Nanobody variants against a Fusobacteriales winged helix-turn-helix protein

The nanobody covered a mostly helical surface on its target, a winged helix-turn-helix domain-containing protein from Fusobacteriales. Aromatic side chains lay there beside a stretch of small glycine and alanine residues, with acidic and basic groups among them. All structures and outcomes described here were computed predictions, and none was measured in a laboratory.

Target sequence: MKYSFEKTGAAAGKVWNYLNENGATGIKAMVDNSELKKDEVLLALGWLFREEKIGSEKKGRTIVFFLK

Starting nanobody sequence: QVQLVESGGGLVQPGGSLRLSCAASGSFDDISLIGWYRQAPGEQRESVASMTSDGATEYADSVKGRFTISRDNAKNTVALQMNSLKPEDTAVYYCHANVFSSRRFGEYWGQGTQVTVSS

The two are predicted to dock like this:
């Protein structure tokens, strides 16, 4: 599988839109409710962190991500 | 919302050069990724060159060393300098951008500009 700016950037957009529509959530919810595989979700989150679009916090035993 | 306007296409001889330009306008917060795709007759559209918001670049193997993507003055404009053009570079070239706005992420395309490399 070849990763590219285009694929990872598009995945970042899908994750951003999911957070915008649903609020703070964890990786499992993103994977379960998107057409993205877990590795694509993780890459998208990295992209969004680099662009300073998201943050994270512990909520109990899980980590949730939220739009800045 | 966002309009992408390309310019700079045309007819050139093999070995020649062209410079394409793409200007983004409209209502948006920032451009996450911007770049160029091309489509030759009977072929699928392919990525040629792209640039991230912080200036990282990626090129198709077929154009490395010959094409250069760069930002122009206001960062809402990108250019593609195409040197050492070959007949295989003949295609419609499209500007493409991933754009964040306050309420959504969107993907936008220009209408395309024809590049023809022929003797």
């Amino acid at each position: 599988m070849k990763y590219s700016f285009e694929k990872t950037g598009a995945a970042a957009g899908k994750v951003w839109n999911y957070l915008n529509e649903n609020g703070a959530t964890g990786i499992k919810a993103m994977v379960d409710n998107s057409e993205l595989k877990k590795d694509e979700v993780l890459l998208a989150l990295g992209w969004l962190f680099r662009e300073e679009k998201i943050g994270s916090e512990k909520k109990g035993r899980t980590i949730v991500f939220f739009l800045k | 919302q966002v309009q992408l306007v390309e310019s700079g296409g045309g007819l050139v001889q093999p070995g020649g050069s062209l410079r394409l330009s793409c200007a983004a306008s409209g209502s948006f917060d920032d451009i996450s990724l911007i770049g160029w795709y091309r489509q030759a007759p009977g072929e699928q559209r392919e990525s040629v060159a792209s640039m991230t918001s912080d200036g990282a670049t990626e090129y198709a193997d077929s154009v490395k060393g010959r094409f250069t993507i760069s930002r122009d003055n206001a960062k809402n404009t990108v250019a593609l300098q195409m040197n050492s053009l070959k007949p295989e570079d003949t295609a419609v070239y499209y500007c493409h951008a991933n754009v964040f706005s306050s309420r959504r992420f969107g993907e936008y395309w220009g209408q395309g500009t024809q590049v023809t490399v022929s003797s």

In the binder's first binding loop, CDR1, Asp30 formed a salt bridge with target Lys53, and Ser32 hydrogen-bonded to target Trp47 and Glu51. CDR2 and nearby framework residues gathered around target Phe5 and Glu6, while Phe100 in CDR3 rested against target Trp16, Leu48 and Lys53. This nanobody served as the first working design.

The grip of the variant with Ala56 to Leu and Glu58 to Ala was predicted to loosen. Both original CDR2 residues had touched target Phe5, and Glu58 had also hydrogen-bonded to its backbone and contacted target Ser4. The variant could not be placed reliably. Losing that bond or crowding position 56 may have outweighed removing a negative charge near target Glu6. The starting design was kept.

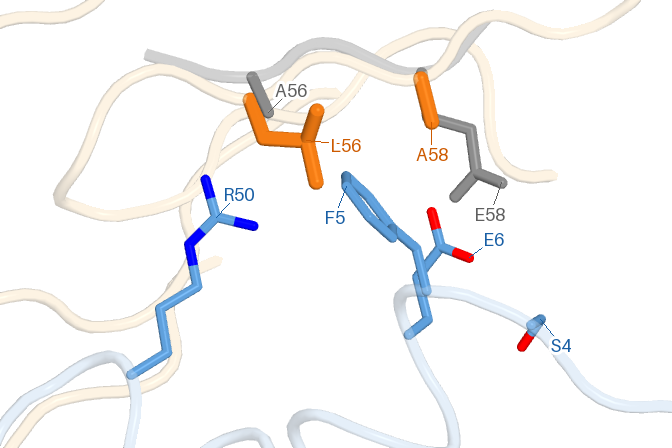
Glu58 to Ala and Ala56 to Leu are shown with old side chains in gray, new ones in orange, and target Ser4, Phe5, Glu6 and Arg50 in blue. Only one of the repeated predictions is pictured each time, with dashes for its possible hydrogen bonds; the text follows the consensus of the predictions, so the two can differ.

Due to Asn98 to Tyr in CDR3, the modelled interaction was reinforced. The asparagine had only grazed target Gly9 and Ala10, whereas tyrosine lay against both and against target Glu6, whose backbone it hydrogen-bonded. The ring probably filled space left open by these small residues. Elsewhere, binder Ser53 gained a hydrogen bond to target Glu51 and binder Phe100 reached the same glutamate, although the like-charged binder Asp30 also came close to it. This became the working design.

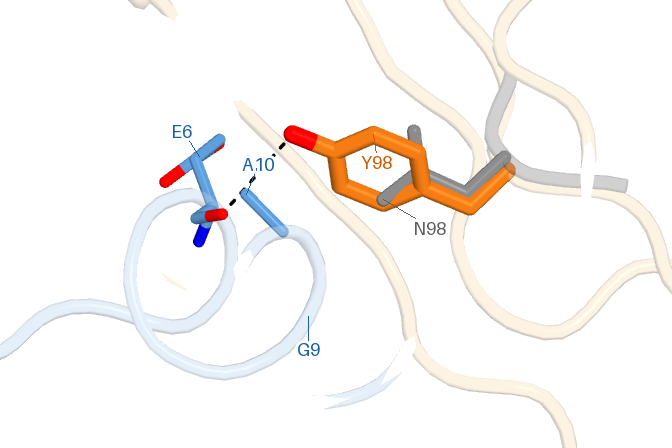
Asn98 to Tyr is shown beside target Glu6, Gly9 and Ala10.

In our computational screen, Ser50 to Tyr in CDR2 was predicted to weaken binding. The serine's hydrogen bond to target Glu6 gave way to simple packing. In the binder framework, Ser47 also lost its bond to that glutamate, while Tyr37 gained one. A bulky ring seemed a poorer neighbour for the carboxylate than the two small serines had been, and Ser50 was retained.

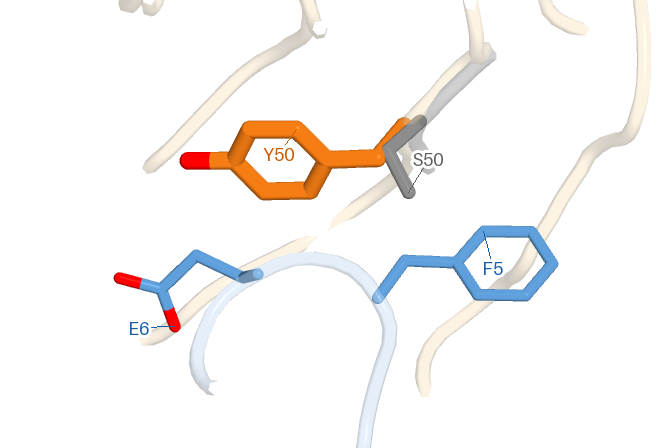
Ser50 to Tyr is shown beside target Phe5 and Glu6.

The variant with Ser50 to Asp and Ser53 to Ile, assessed against the target, showed a large loss in predicted affinity. These CDR2 serines had hydrogen-bonded to target Glu6 and Glu51, respectively, and no dependable arrangement of the new complex emerged. Aspartate would bring negative charge toward a glutamate, and an isoleucine side chain cannot hydrogen-bond, so either could have contributed. Neither was kept.

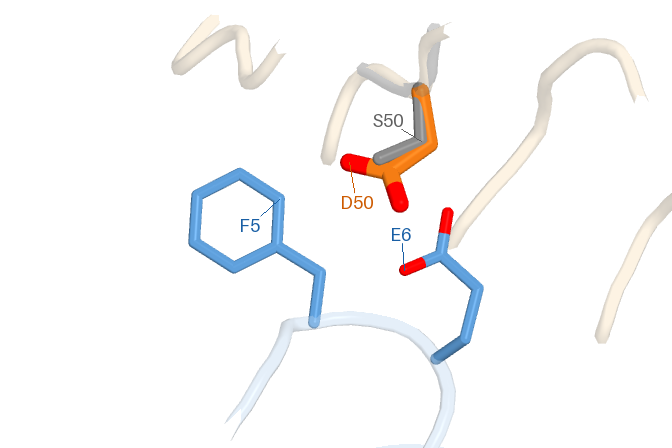
Ser50 to Asp is shown near target Phe5 and Glu6, with the variant laid onto the earlier design's pose.

Making the replacements Leu33 to Ile, Tyr98 to Asn and Ser101 to Tyr left the nanobody a much weaker predicted binder. Leu33 in CDR1 had nestled against target Phe5, Glu6 and Trp47, and binder Tyr98 had covered target Gly9 and Ala10. Ser101 in CDR3 had lacked a consistent partner. With the variant's position uncertain, the loss could not be assigned to one replacement, and the working design stood.

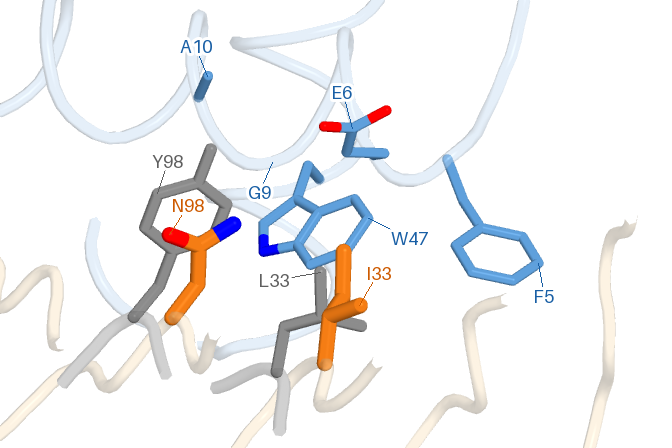
Leu33 to Ile and Tyr98 to Asn are shown with target Phe5, Glu6, Gly9, Ala10 and Trp47.

With Phe100 to Leu and Ser101 to Arg in CDR3, the computed association seemed to deteriorate sharply. The phenylalanine had spanned target Trp16, Leu48, Glu51 and Lys53, but the new contacts could not be established. Leucine may have covered that patch less well than a flat ring, or the long, charged arginine may have disturbed the loop. Both replacements were dropped.

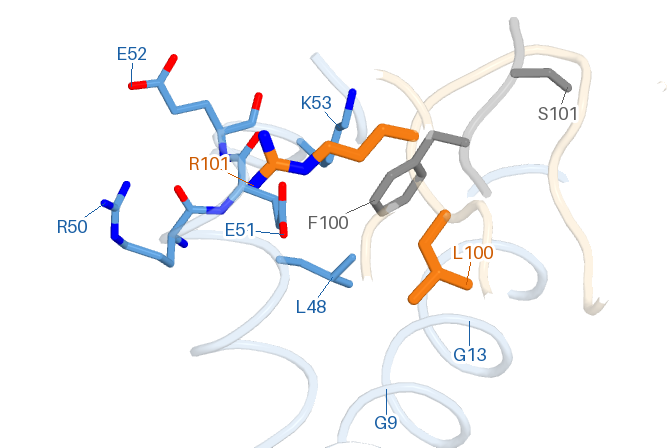
Phe100 to Leu and Ser101 to Arg are laid onto the earlier design's pose, with target residues including Leu48, Arg50, Glu51 and Lys53.

The predicted grip of the variant with Leu33 to Phe, Glu58 to Asn and Tyr98 to Ile loosened greatly. The original residues, one from each loop, had all sat around target Phe5 and Glu6, and the latter two had hydrogen-bonded to the backbone there. No clear binding geometry remained. Reshaping several sides of this contact at once plausibly spoiled the fit, and the variant was set aside.

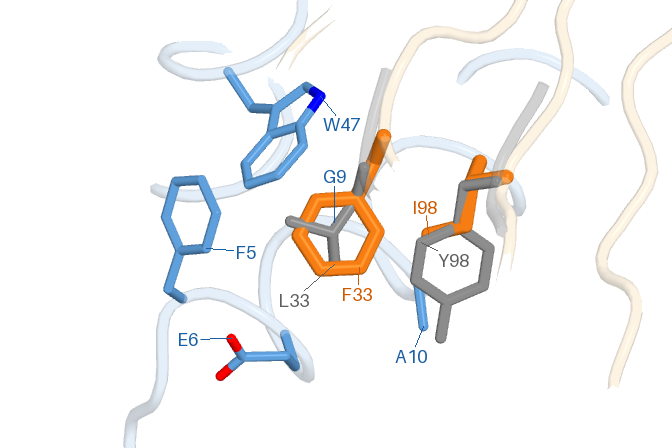
Leu33 to Phe and Tyr98 to Ile are shown with target Phe5, Glu6, Gly9, Ala10 and Trp47.

Due to Thr57 to Phe, Glu58 to Ile and Ser101 to Trp, the modelled interaction was severely undermined. Thr57 in CDR2 had only brushed target Phe5, and binder Ser101 had made no lasting contact. The variant's docking was too uncertain to interpret. Isoleucine could not have reproduced the glutamate's side-chain hydrogen bonding, and the two large rings may have been hard to accommodate. None was carried forward.

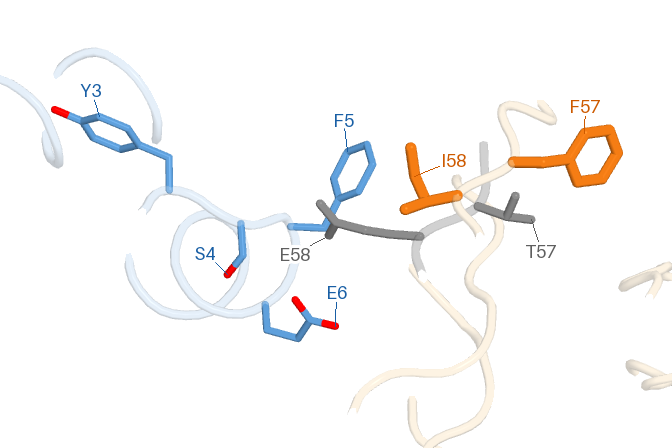
Glu58 to Ile and Thr57 to Phe are shown with target Tyr3, Ser4, Phe5 and Glu6.

In our computational screen, Asp54 to Tyr, Tyr98 to Asn and Phe100 to Tyr together were predicted to strengthen binding greatly. Tyr54 in CDR2 lay against target Arg50 in place of a salt bridge, a pairing that can suit an aromatic ring. Binder Tyr100 kept contact with target Trp16, Glu51 and Lys53, gave up target Leu48, and added a hydrogen bond to the glutamate. Binder Thr52 also reached target Trp47.

The gain came even though binder Asn98 again only skimmed the target and binder Ser53 lost its hydrogen bond. The new tyrosines were the likely source, although their shares could not be separated. All three replacements entered the working design.

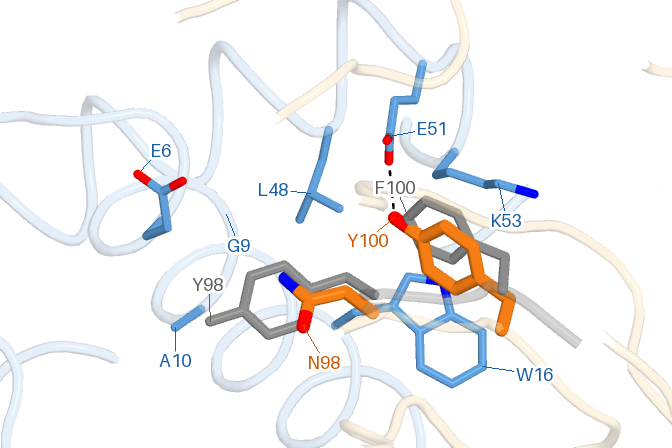
Phe100 to Tyr and Tyr98 to Asn are shown with target residues including Gly9, Ala10, Trp16, Glu51 and Lys53.

The variant with Asn98 to Leu and Tyr100 to Phe showed a loss in computed affinity. Binder Leu98 touched target Gly9, while binder Phe100 regained target Leu48 but lost the hydrogen bond to target Glu51. Binder Ser53 bonded to that glutamate again, and binder Thr52 slipped off target Trp47. This suggested that the tyrosine hydroxyl was useful, though the leucine could also have been responsible. The working design was unchanged.

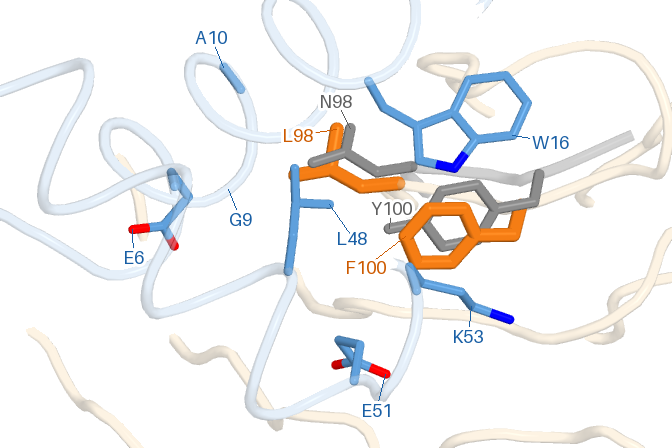
Tyr100 to Phe and Asn98 to Leu are shown with target residues including Gly9, Trp16, Leu48 and Glu51.

Introducing Thr52 to Ser, Ser53 to Ile and Arg104 to Val left the nanobody a far weaker predicted binder. Thr52 in CDR2 had contacted target Phe5 and Trp47. Binder Ser53 had been only lightly engaged with target Glu51, as had Arg104 in CDR3 with target Trp16 and Asn17. No trustworthy complex emerged. Removing threonine's methyl group or putting a greasy side chain beside a glutamate might explain the loss. The variant was discarded.

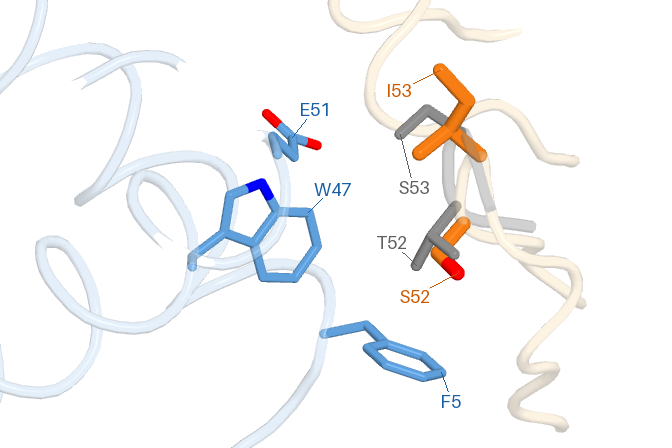
Thr52 to Ser and Ser53 to Ile are shown with target Phe5, Trp47 and Glu51.

With Ser32 to Arg, Ser50 to Gly and Asn98 to Val, the modelled association seemed to deteriorate markedly. Binder Ser32 had hydrogen-bonded to target Trp47 and Glu51, and binder Ser50 to target Glu6, while the asparagine had made little contact. The variant's placement was unresolved. Arginine may have been too long for its site, and glycine offered no hydroxyl, but neither was tested alone. These replacements were not kept.

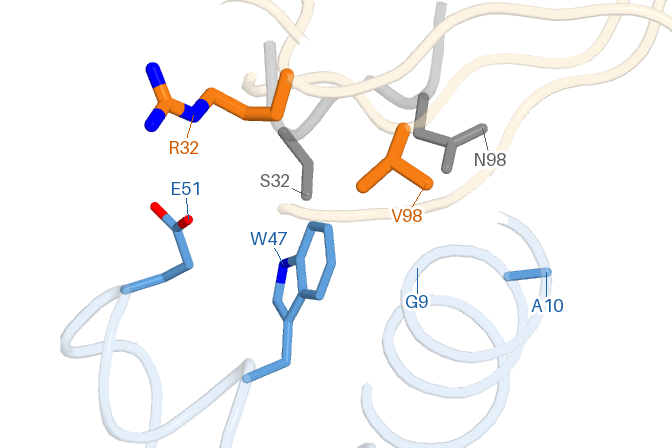
Ser32 to Arg and Asn98 to Val are shown with target Gly9, Ala10, Trp47 and Glu51.

The predicted grip of the Arg103 to Ser variant neither tightened nor loosened appreciably. This CDR3 position hydrogen-bonded to target Asn20 through its own backbone both before and after, which probably explained why the side chain mattered little. The working design retained Arg103.

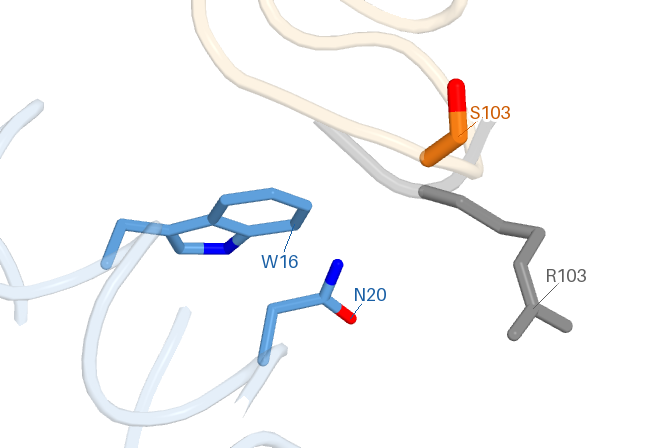
Arg103 to Ser is shown beside target Trp16 and Asn20.

Due to Arg104 to Gly and Glu107 to Gln in CDR3, the computed interaction was reinforced. Before and after, position 104 made only glancing contact with target Trp16 and Asn17, and position 107 with target Ala10. Binder Leu33 and Ser47 lost their contacts with target Glu6, including the serine's hydrogen bond. The contacts did not explain the gain, although glycine may have eased the loop's conformation. Both replacements joined the working design.

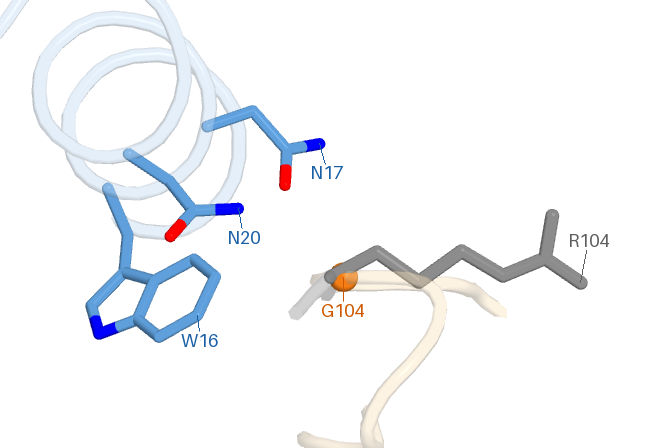
Arg104 to Gly is shown beside target Trp16, Asn17 and Asn20.

In our computational screen, Tyr100 to Gly was predicted to weaken binding greatly. It removed the ring that had lain against target Trp16, Glu51 and Lys53, along with its hydroxyl, and the binder could no longer be positioned with confidence. As a lone replacement, it gave direct evidence that the modelled interface depended on this CDR3 position. Tyr100 stayed.

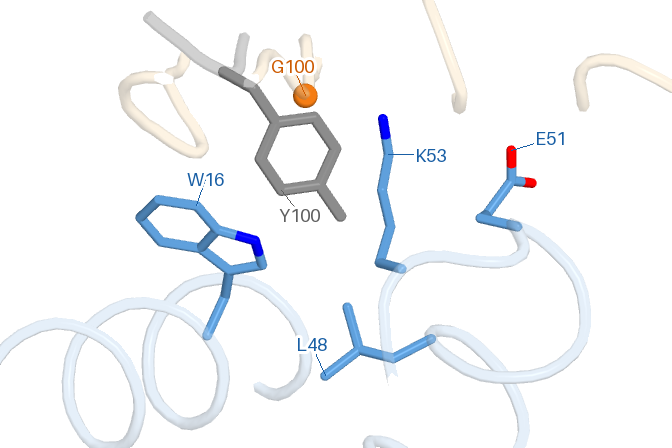
Tyr100 to Gly is shown with target Trp16, Leu48, Glu51 and Lys53.

The Ser32 to Asn variant showed essentially no change in predicted affinity. The CDR1 residue traded hydrogen bonds with target Trp47 and Glu51 for one to the backbone of target Gly9, and leaned against that glycine and the tryptophan. Binder Tyr100 and Phe105 picked up target Leu48 and Ala10, respectively. Gains and losses apparently balanced, and Ser32 was retained.

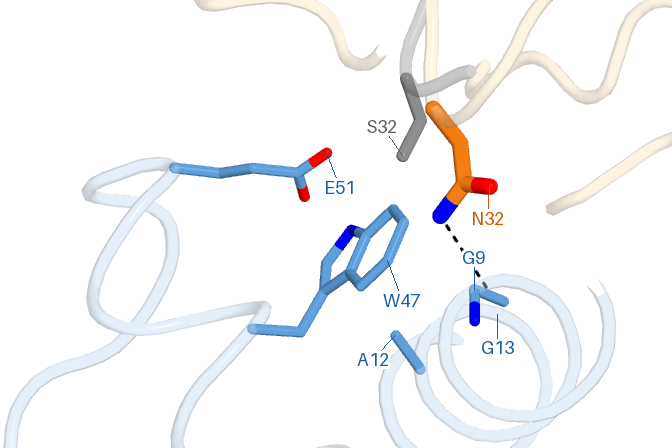
Ser32 to Asn is shown with target Gly9, Ala12, Gly13, Trp47 and Glu51.

The best design overall carried Asp54 to Tyr, Phe100 to Tyr, Arg104 to Gly and Glu107 to Gln. It was predicted to bind far better than the starting nanobody, and its interface was modelled with confidence.

Final sequence: QVQLVESGGGLVQPGGSLRLSCAASGSFDDISLIGWYRQAPGEQRESVASMTSYGATEYADSVKGRFTISRDNAKNTVALQMNSLKPEDTAVYYCHANVYSSRGFGQYWGQGTQVTVSS

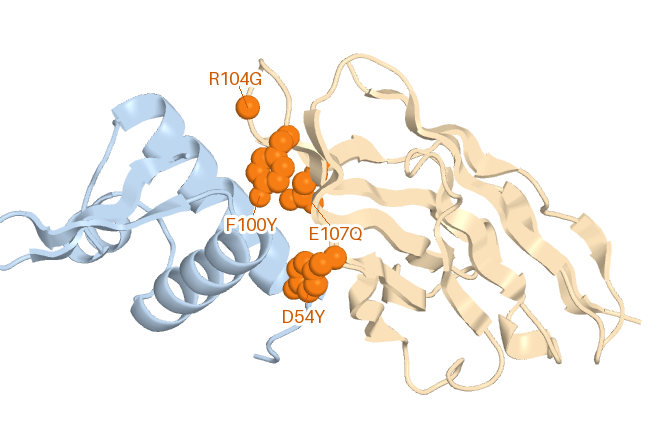
The whole final complex is shown with the target in pale blue, the binder in pale orange, and side chains that differ from the start as orange spheres.

For this target, the predictions favored an aromatic ring at binder position 100, against target Trp16 and Lys53, preferably a tyrosine able to hydrogen-bond to target Glu51. It did best alongside binder Tyr54 on target Arg50. Binder Leu33 and Thr52 covered target Phe5 and Trp47, with binder Ala56 and Glu58 completing the contact around the phenylalanine. Binder Asp30 paired with target Lys53, and binder Phe105 rested on target Gly13. Among the other binder positions, 32 suited a small polar residue, either serine or asparagine, and 103 tolerated serine. Tyrosine at 98 helped on its own but was absent from the best design, while Gly104 and Gln107 helped as a pair for unclear reasons.

The predictions most clearly disfavored stripping the ring from binder position 100 or putting a bulky tyrosine in place of binder Ser50 beside target Glu6. Variants that replaced binder Leu33 or Glu58, put isoleucine at 53 or enlarged Ser101 also fared poorly, although those cautions rested only on combined replacements.